User: The target is a bacterial carboxypeptidase regulatory-like domain-containing protein.

Target sequence: MGMGKRWRMQGMVGLLASVLVAGCDEAPSANRHEDSCAEPVSLRVSVMSSDGAFVQGATVTATNLESNVSISGMTDERGVTTAVNETLAPSPIRVMATAGTHVSRAERVEWTCEGCHCTPVPDSVTLQLQD

Starting binder sequence: QQQKPGIEYLKEIANNDYYIMVYRYRDNGKKKDDKYFLVIQIGDELYKIEISEKEAKEIIKILKKLA

Structure prediction before any mutation:
């Protein structure tokens, strides 16, 4: 119960509202979820066990390759976290997961920066825990 | 005694060539049941080695000099 509270990022919604209206082109039917300069673009990270099952409560860590600053988040009930975002851009990052004694390979993610956002490349990764 | 179950990342170094990490895993037991791991990835090869607390502390000192 208490572990889920620390990685909830809902408290940042207020900042998004104050900047939403300025400067962005309001193109109709845009499929991108990058229509606000205030909202950081996130990397979608999924974690699976070696058997391919989603893993809730895995710790995902992303490390900036230039500064070695890291951020962490935990996967939700679908095995997903969006705690990793463009605040780590523009330098590449490595992203990996741990659960108990199991770890995943670290995956390299780069950024493409245009305008007020840096978009991760790839924009989603799946980390598979190893024995 | 105070418990902090779960995983704690103690030190990480990442670059284009390798990824090195030391972490502690504490299940819901006592502190004396802590497990420490050194994880190294070079290219496609991933190595995970259980190490002692003393070894973890010494390795972390070395890794701090590399960062």
């Amino acid at each position: 119960m208490g572990m889920g509270k620390r990685w909830r990022m809902q408290g940042m919604v207020g900042l998004l509202a104050s900047v939403l209206v300025a400067g962005c082109d309001e193109a109709p039917s845009a499929n991108r979820h990058e229509d606000s300069c205030a909202e950081p673009v996130s990397l979608r990270v999924s974690v699976m066990s070696s058997d391919g099952a989603f893993v809730q409560g895995a710790t995902v860590t992303a490390t900036n390759l230039e500064s070695n600053v890291s951020i962490s988040g935990m996967t939700d009930e679908r095995g997903v976290t969006t705690a990793v975002n463009e605040t780590l851009a523009p330098s590449p990052i490595r992203v990996m997961a741990t659960a108990g004694t199991h770890v995943s390979r670290a995956e390299r993610v780069e950024w493409t920066c245009e305008g007020c956002h840096c978009t991760p490349v790839p924009d989603s990764v799946t980390l598979q825990l190893q024995d | 005694q105070q418990q902090k179950p779960g995983i704690e990342y103690l030190k990480e170094i990442a670059n284009n060539d390798y990824y090195i990490m030391v972490y502690r895993y504490r299940d819901n037991g006592k502190k004396k049941d802590d497990k420490y791991f050194l994880v190294i990835q070079i290219g496609d090869e991933l190595y995970k080695i259980e190490i002692s607390e003393k070894e973890a502390k010494e390795i972390i000192k070395i890794l701090k000099k590399l960062a």

Advisor: All structures and binding effects here are computed predictions, not measurements.

User: What happens in the first step, with serine in place of the binder's Ala14 and valine in place of Leu46?

Advisor: The design ranks far lower than the start. In the starting binder, Ala14 on the first strand rests against the target's Thr63 and Arg94, and its backbone hydrogen-bonds to Asn68. Leu46, on the fourth strand, only grazes the target's Val103, Ser104, Arg105 and Gln130. The variant has no reliable bound structure, so neither substitution can be singled out, and both are dropped.

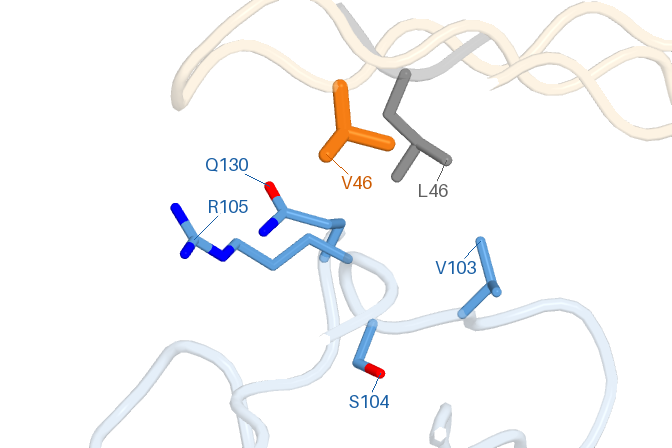
Valine in place of Leu46, with the old side chain gray, the new one orange and the target's Val103, Ser104, Arg105 and Gln130 blue. These views use one predicted model apiece and draw its polar contacts as dashes; the description keeps to bonds found in a majority of the models.

User: What about serine in place of Asn16, with phenylalanine in place of Leu46?

Advisor: This pair scores below the start, which remains the best design so far. Asn16, in a binder loop, hydrogen-bonds to the target's Arg108 and, through its backbone, to Arg94. Serine may be too short to reach Arg108, or phenylalanine may crowd its neighbours, but the modelled complex is too uncertain to tell.

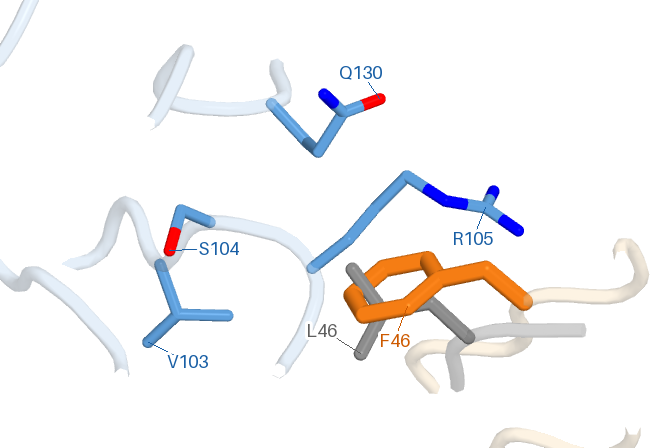
Phenylalanine in place of Leu46, beside the target's Val103, Ser104, Arg105 and Gln130.

User: And tyrosine in place of Asn15?

Advisor: It is predicted to bind more weakly, so the start stays. Asn15 hydrogen-bonds to the target's Arg94 through its backbone, and with tyrosine the binder cannot be placed with confidence. Asparagine readily adopts the shapes that tight turns need, so a bulky ring may suit this loop less well.

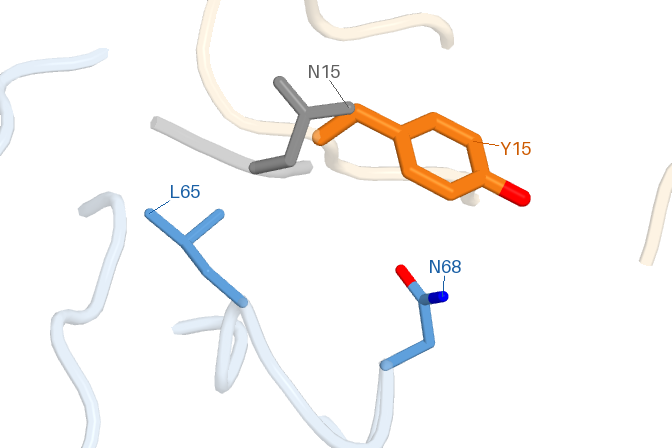
Tyrosine in place of Asn15, near the target's Leu65 and Asn68.

User: What does valine in place of Glu12 do?

Advisor: The modelled interface improves, making this the best design so far. Glu12, on the first strand, hydrogen-bonds to the target's Ser70, whereas valine sits against Thr63. Valine favors strands and can meet threonine's methyl group with a nonpolar surface, which may explain the gain. Elsewhere, the binder's Tyr9 adds a hydrogen bond to the target's Thr61, while Asn16 loses its backbone bond to Arg94 and Gln41 stops packing against Ala106.

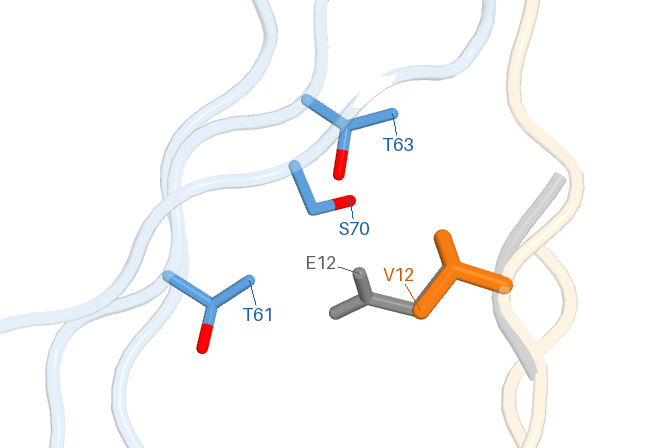
Valine in place of Glu12, with the target's Thr61, Thr63 and Ser70.

User: With Val12 carried forward, how does arginine in place of Leu46 fare?

Advisor: It ranks lower, and leucine stays. In the best design so far, Leu46 lies against the target's Val103, Arg105 and Gln130. Arginine keeps only Val103 of these and hydrogen-bonds to the backbone of Asp131. The binder's Gln41 regains its packing with Ala106, but Tyr9 loses the target's Met96. The lost packing, and perhaps a positive charge near Arg105, seem to outweigh the new bond.

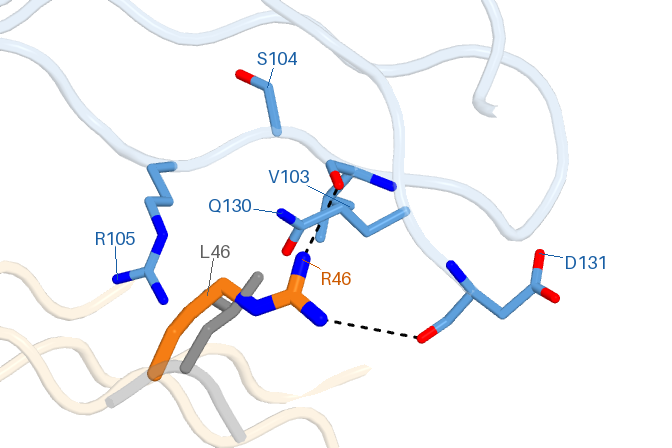
Arginine in place of Leu46, among the target's Val103, Arg105, Gln130 and Asp131.

User: What about serine in place of Ala14 together with asparagine in place of Tyr19?

Advisor: Predicted binding is far worse, and neither is kept. Ala14 touches the target's Thr63 and bonds to Asn68 through its backbone, while Tyr19, on the second strand, spreads across Arg94, Met96 and Ala106. No dependable arrangement emerges for the variant. A small, polar asparagine probably cannot replace the ring's broad surface, though serine may also contribute.

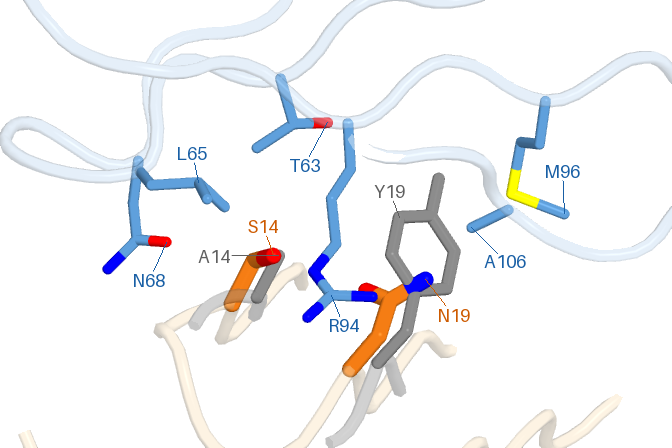
Asparagine in place of Tyr19 and serine in place of Ala14, with the target's Thr63, Asn68, Arg94, Met96 and Ala106.

User: And aspartate in place of Ile13, with tryptophan in place of Asn15?

Advisor: The pair scores below the best design so far and is set aside. Like isoleucine, aspartate on the first strand only brushes the target's Asn68, and tryptophan preserves the backbone bond to Arg94. The binder's Ile7 gains contact with the target's Ala99, and Tyr9 loses Met96. These small shifts do not clearly explain the result.

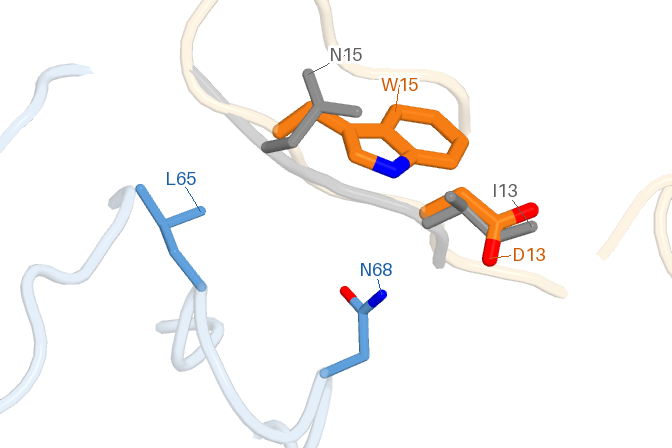
Tryptophan in place of Asn15 and aspartate in place of Ile13, near the target's Leu65 and Asn68.

User: The next step puts leucine in place of Phe37 and aspartate in place of Val39. What follows?

Advisor: The design ranks far lower, so both original residues stay. From the third strand, Phe37 covers the target's Thr101 and Val39 meets Val103. The variant's position on the target is unresolved. Pressing a charge against nonpolar Val103 is likely to be costly, but that cannot be separated from losing the aromatic ring.

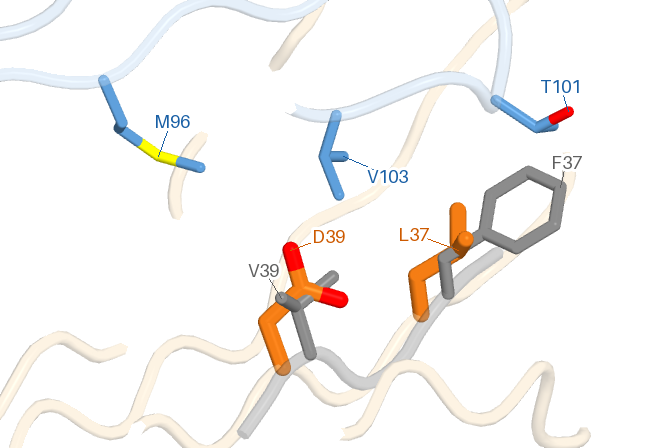
Aspartate in place of Val39 and leucine in place of Phe37, with the target's Met96, Thr101 and Val103.

User: What about phenylalanine in place of Ile13 and aspartate in place of Asn16?

Advisor: This variant is predicted to bind more tightly and becomes the best design so far. Phenylalanine packs against the target's Asn68, which isoleucine hardly reaches, and aspartate turns the hydrogen bond with Arg108 into a salt bridge. The binder's Ile7, Tyr9 and Gln41 gain packing with Ala99, Ser72 and Ala106 respectively, although Tyr9 loses Met96. Pairing opposite charges is a plausible cause, but this step isolates neither substitution.

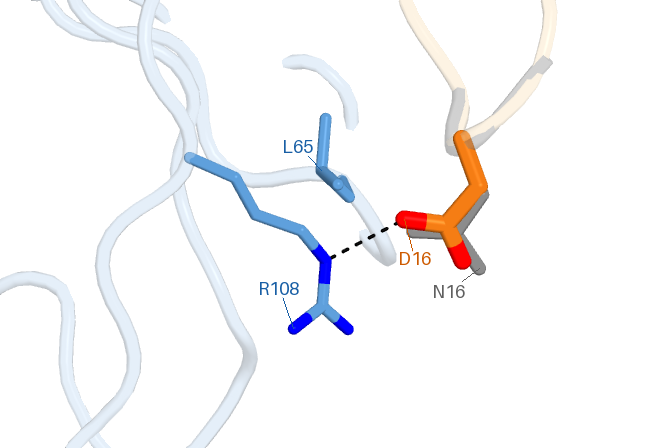
Aspartate in place of Asn16, with the target's Leu65 and Arg108.

User: From there, what happens with tryptophan in place of Asp16 and alanine in place of Gln41?

Advisor: The modelled interface deteriorates, and the pair is dropped. Tryptophan leans on the target's Arg108 but cannot form the salt bridge. Gln41, on the third strand, contacts the target's Arg105 and Ala106 and hydrogen-bonds to the latter's backbone, whereas alanine makes no lasting contact. The binder's Ile7 also loses Gly100. Either missing polar interaction could account for the decline.

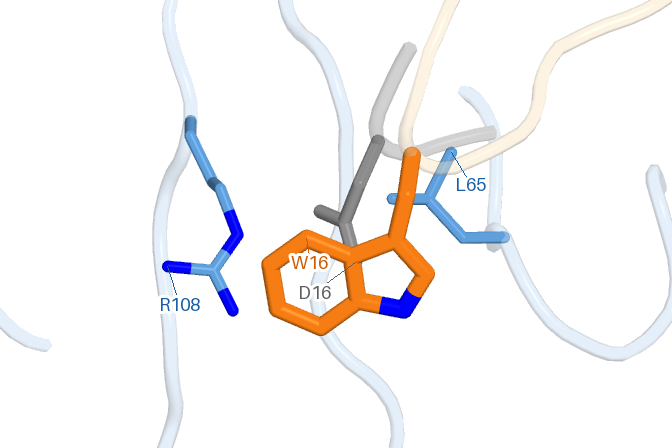
Tryptophan in place of Asp16, with the target's Leu65 and Arg108.

User: How does glutamine in place of Ala14 do?

Advisor: It is predicted to bind worse, so alanine stays. In the best design so far, Ala14's only steady contact is its backbone bond to the target's Asn68. Glutamine keeps that, packs against Thr63, Leu65 and Arg94, and hydrogen-bonds to Arg94 and the backbones of Thr63 and Asn64. The binder's Asp16 gains a backbone bond to Arg94, while Ile7 loses Gly100 and Tyr9 loses Ser72. Added contacts need not mean a better fit: the longer side chain may displace the rest of the first strand.

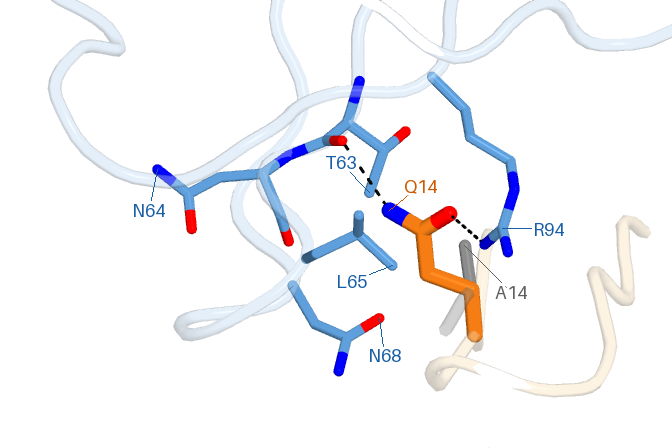
Glutamine in place of Ala14, among the target's Thr63, Asn64, Leu65, Asn68 and Arg94.

User: And glycine in place of Ala14?

Advisor: That scores far below the best design so far and is not kept. The backbone bond to the target's Asn68 survives, and the binder's Tyr19 gains a hydrogen bond to Thr63. However, Ile7 loses Gly100, Tyr9 loses Ser72 and Asn15 loses its backbone bond to Arg94. Glycine's flexibility may loosen the strand and the adjoining loop.

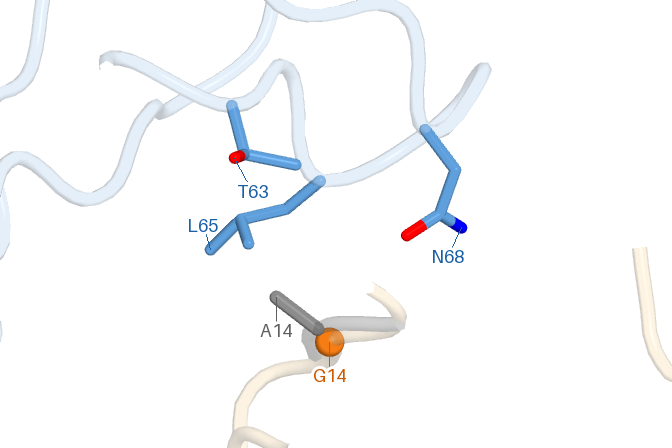
Glycine in place of Ala14, near the target's Thr63, Leu65 and Asn68.

User: What does isoleucine in place of Tyr9 do?

Advisor: The design ranks higher and is now the best design so far. Tyrosine, on the first strand, lies over the target's Thr61, Ser70 and Ser72, while isoleucine settles against Thr59. The binder's Gln41 loses its packing with Ala106. The contacts alone do not explain the gain, though a branched, strand-favoring side chain may fit this threonine-rich surface more comfortably.

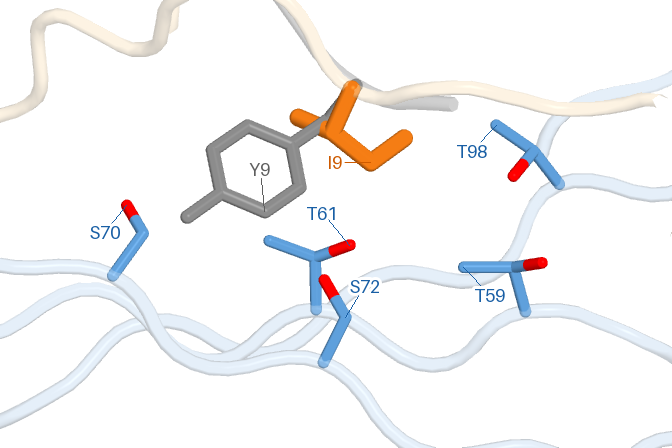
Isoleucine in place of Tyr9, with the target's Thr59, Thr61, Ser70, Ser72 and Thr98.

User: Keeping Ile9, what about valine in place of Gln2?

Advisor: Predicted binding is essentially unchanged, and glutamine stays. Neither residue holds a contact with the target from this loop at the binder's N-terminus.

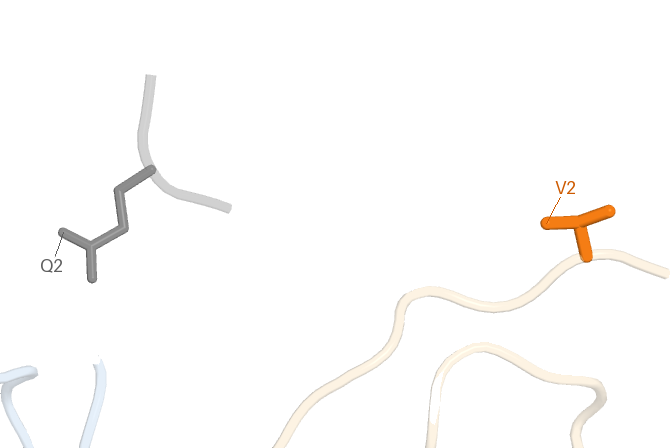
Valine in place of Gln2, with the old binder overlaid on the new pose and no target residue close enough to draw.

User: And leucine in place of Gln3?

Advisor: It ranks about level and is not carried forward. This neighbouring loop position has no persistent contact with the target, whether polar or nonpolar.

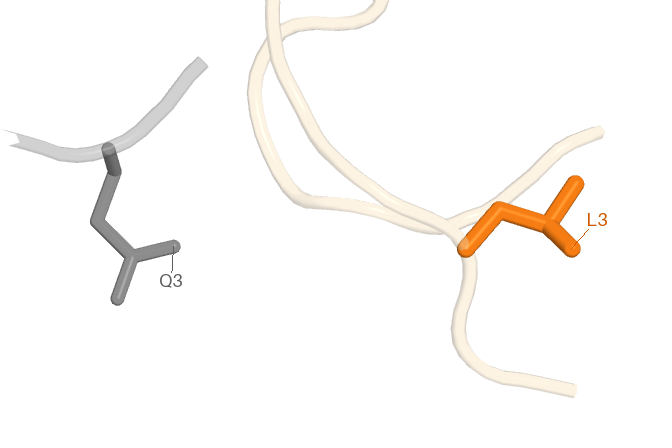
Leucine in place of Gln3, with the old binder overlaid on the new pose and no target residue within drawing range.

User: What happens with serine in place of Phe13?

Advisor: It scores about the same, so phenylalanine stays. In the best design so far, Phe13 only skims the target's Asn68, as does serine. The ring seems dispensable here, which suggests that Asp16 matters more in their earlier shared gain, although position 9 differs between the two comparisons.

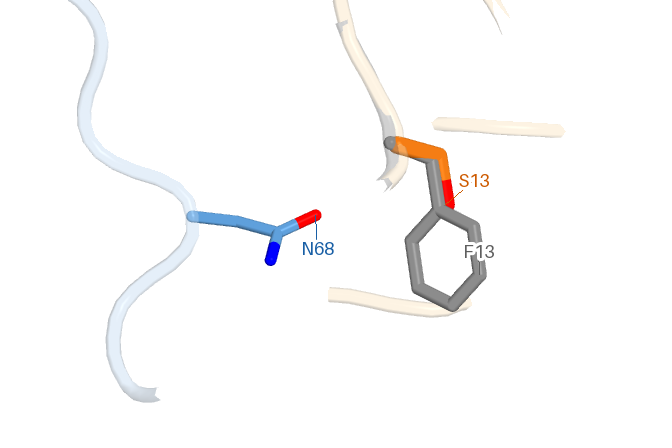
Serine in place of Phe13, beside the target's Asn68.

User: Which design is best overall?

Advisor: It has isoleucine in place of Tyr9, valine in place of Glu12, phenylalanine in place of Ile13 and aspartate in place of Asn16. It ranks far higher than the start, and its interface is predicted with confidence.

Its sequence: QQQKPGIEILKVFANDDYYIMVYRYRDNGKKKDDKYFLVIQIGDELYKIEISEKEAKEIIKILKKLA

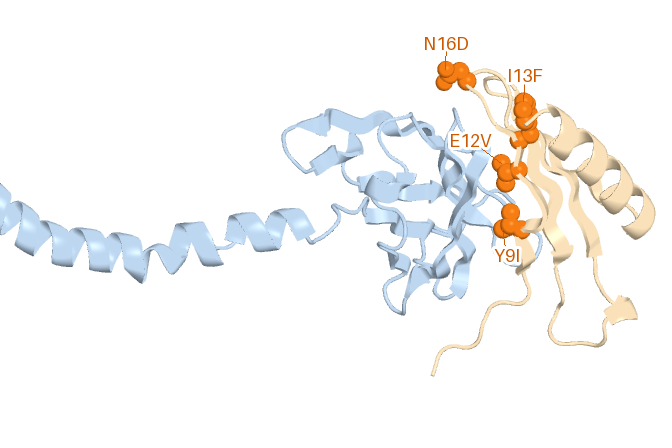
The whole complex, with the target pale blue, the binder pale orange and the side chains that differ from the start as orange spheres.

User: What does this target want from a binder?

Advisor: The predictions favor compact nonpolar side chains along the binder's first strand: Ile9 against the target's Thr59, and Val12 and Ala14 against Thr63. In the following loop, they favor Asn15, whose backbone bonds to the target's Arg94, and the negative charge of Asp16 opposite Arg108.

They also favor keeping aromatic or aliphatic residues across the other strands: Tyr19 over the target's Arg94, Met96 and Ala106, Phe37 on Thr101, and Val39 and Leu46 on Val103. Gln41 supplies a polar link to the backbone of Ala106. The evidence for positions 16, 19, 37, 39 and 41 comes only from paired substitutions. The binder's Ile7, Met21, Tyr23, Tyr25 and Lys48 also line the modelled interface but are never varied, while positions 2, 3 and 13 appear tolerant.

The predictions argue against glycine or glutamine at position 14, tyrosine at 15 and arginine at 46. Less directly, they disfavor serine at 14, a small polar residue at 19 and a negative charge facing the target's Val103.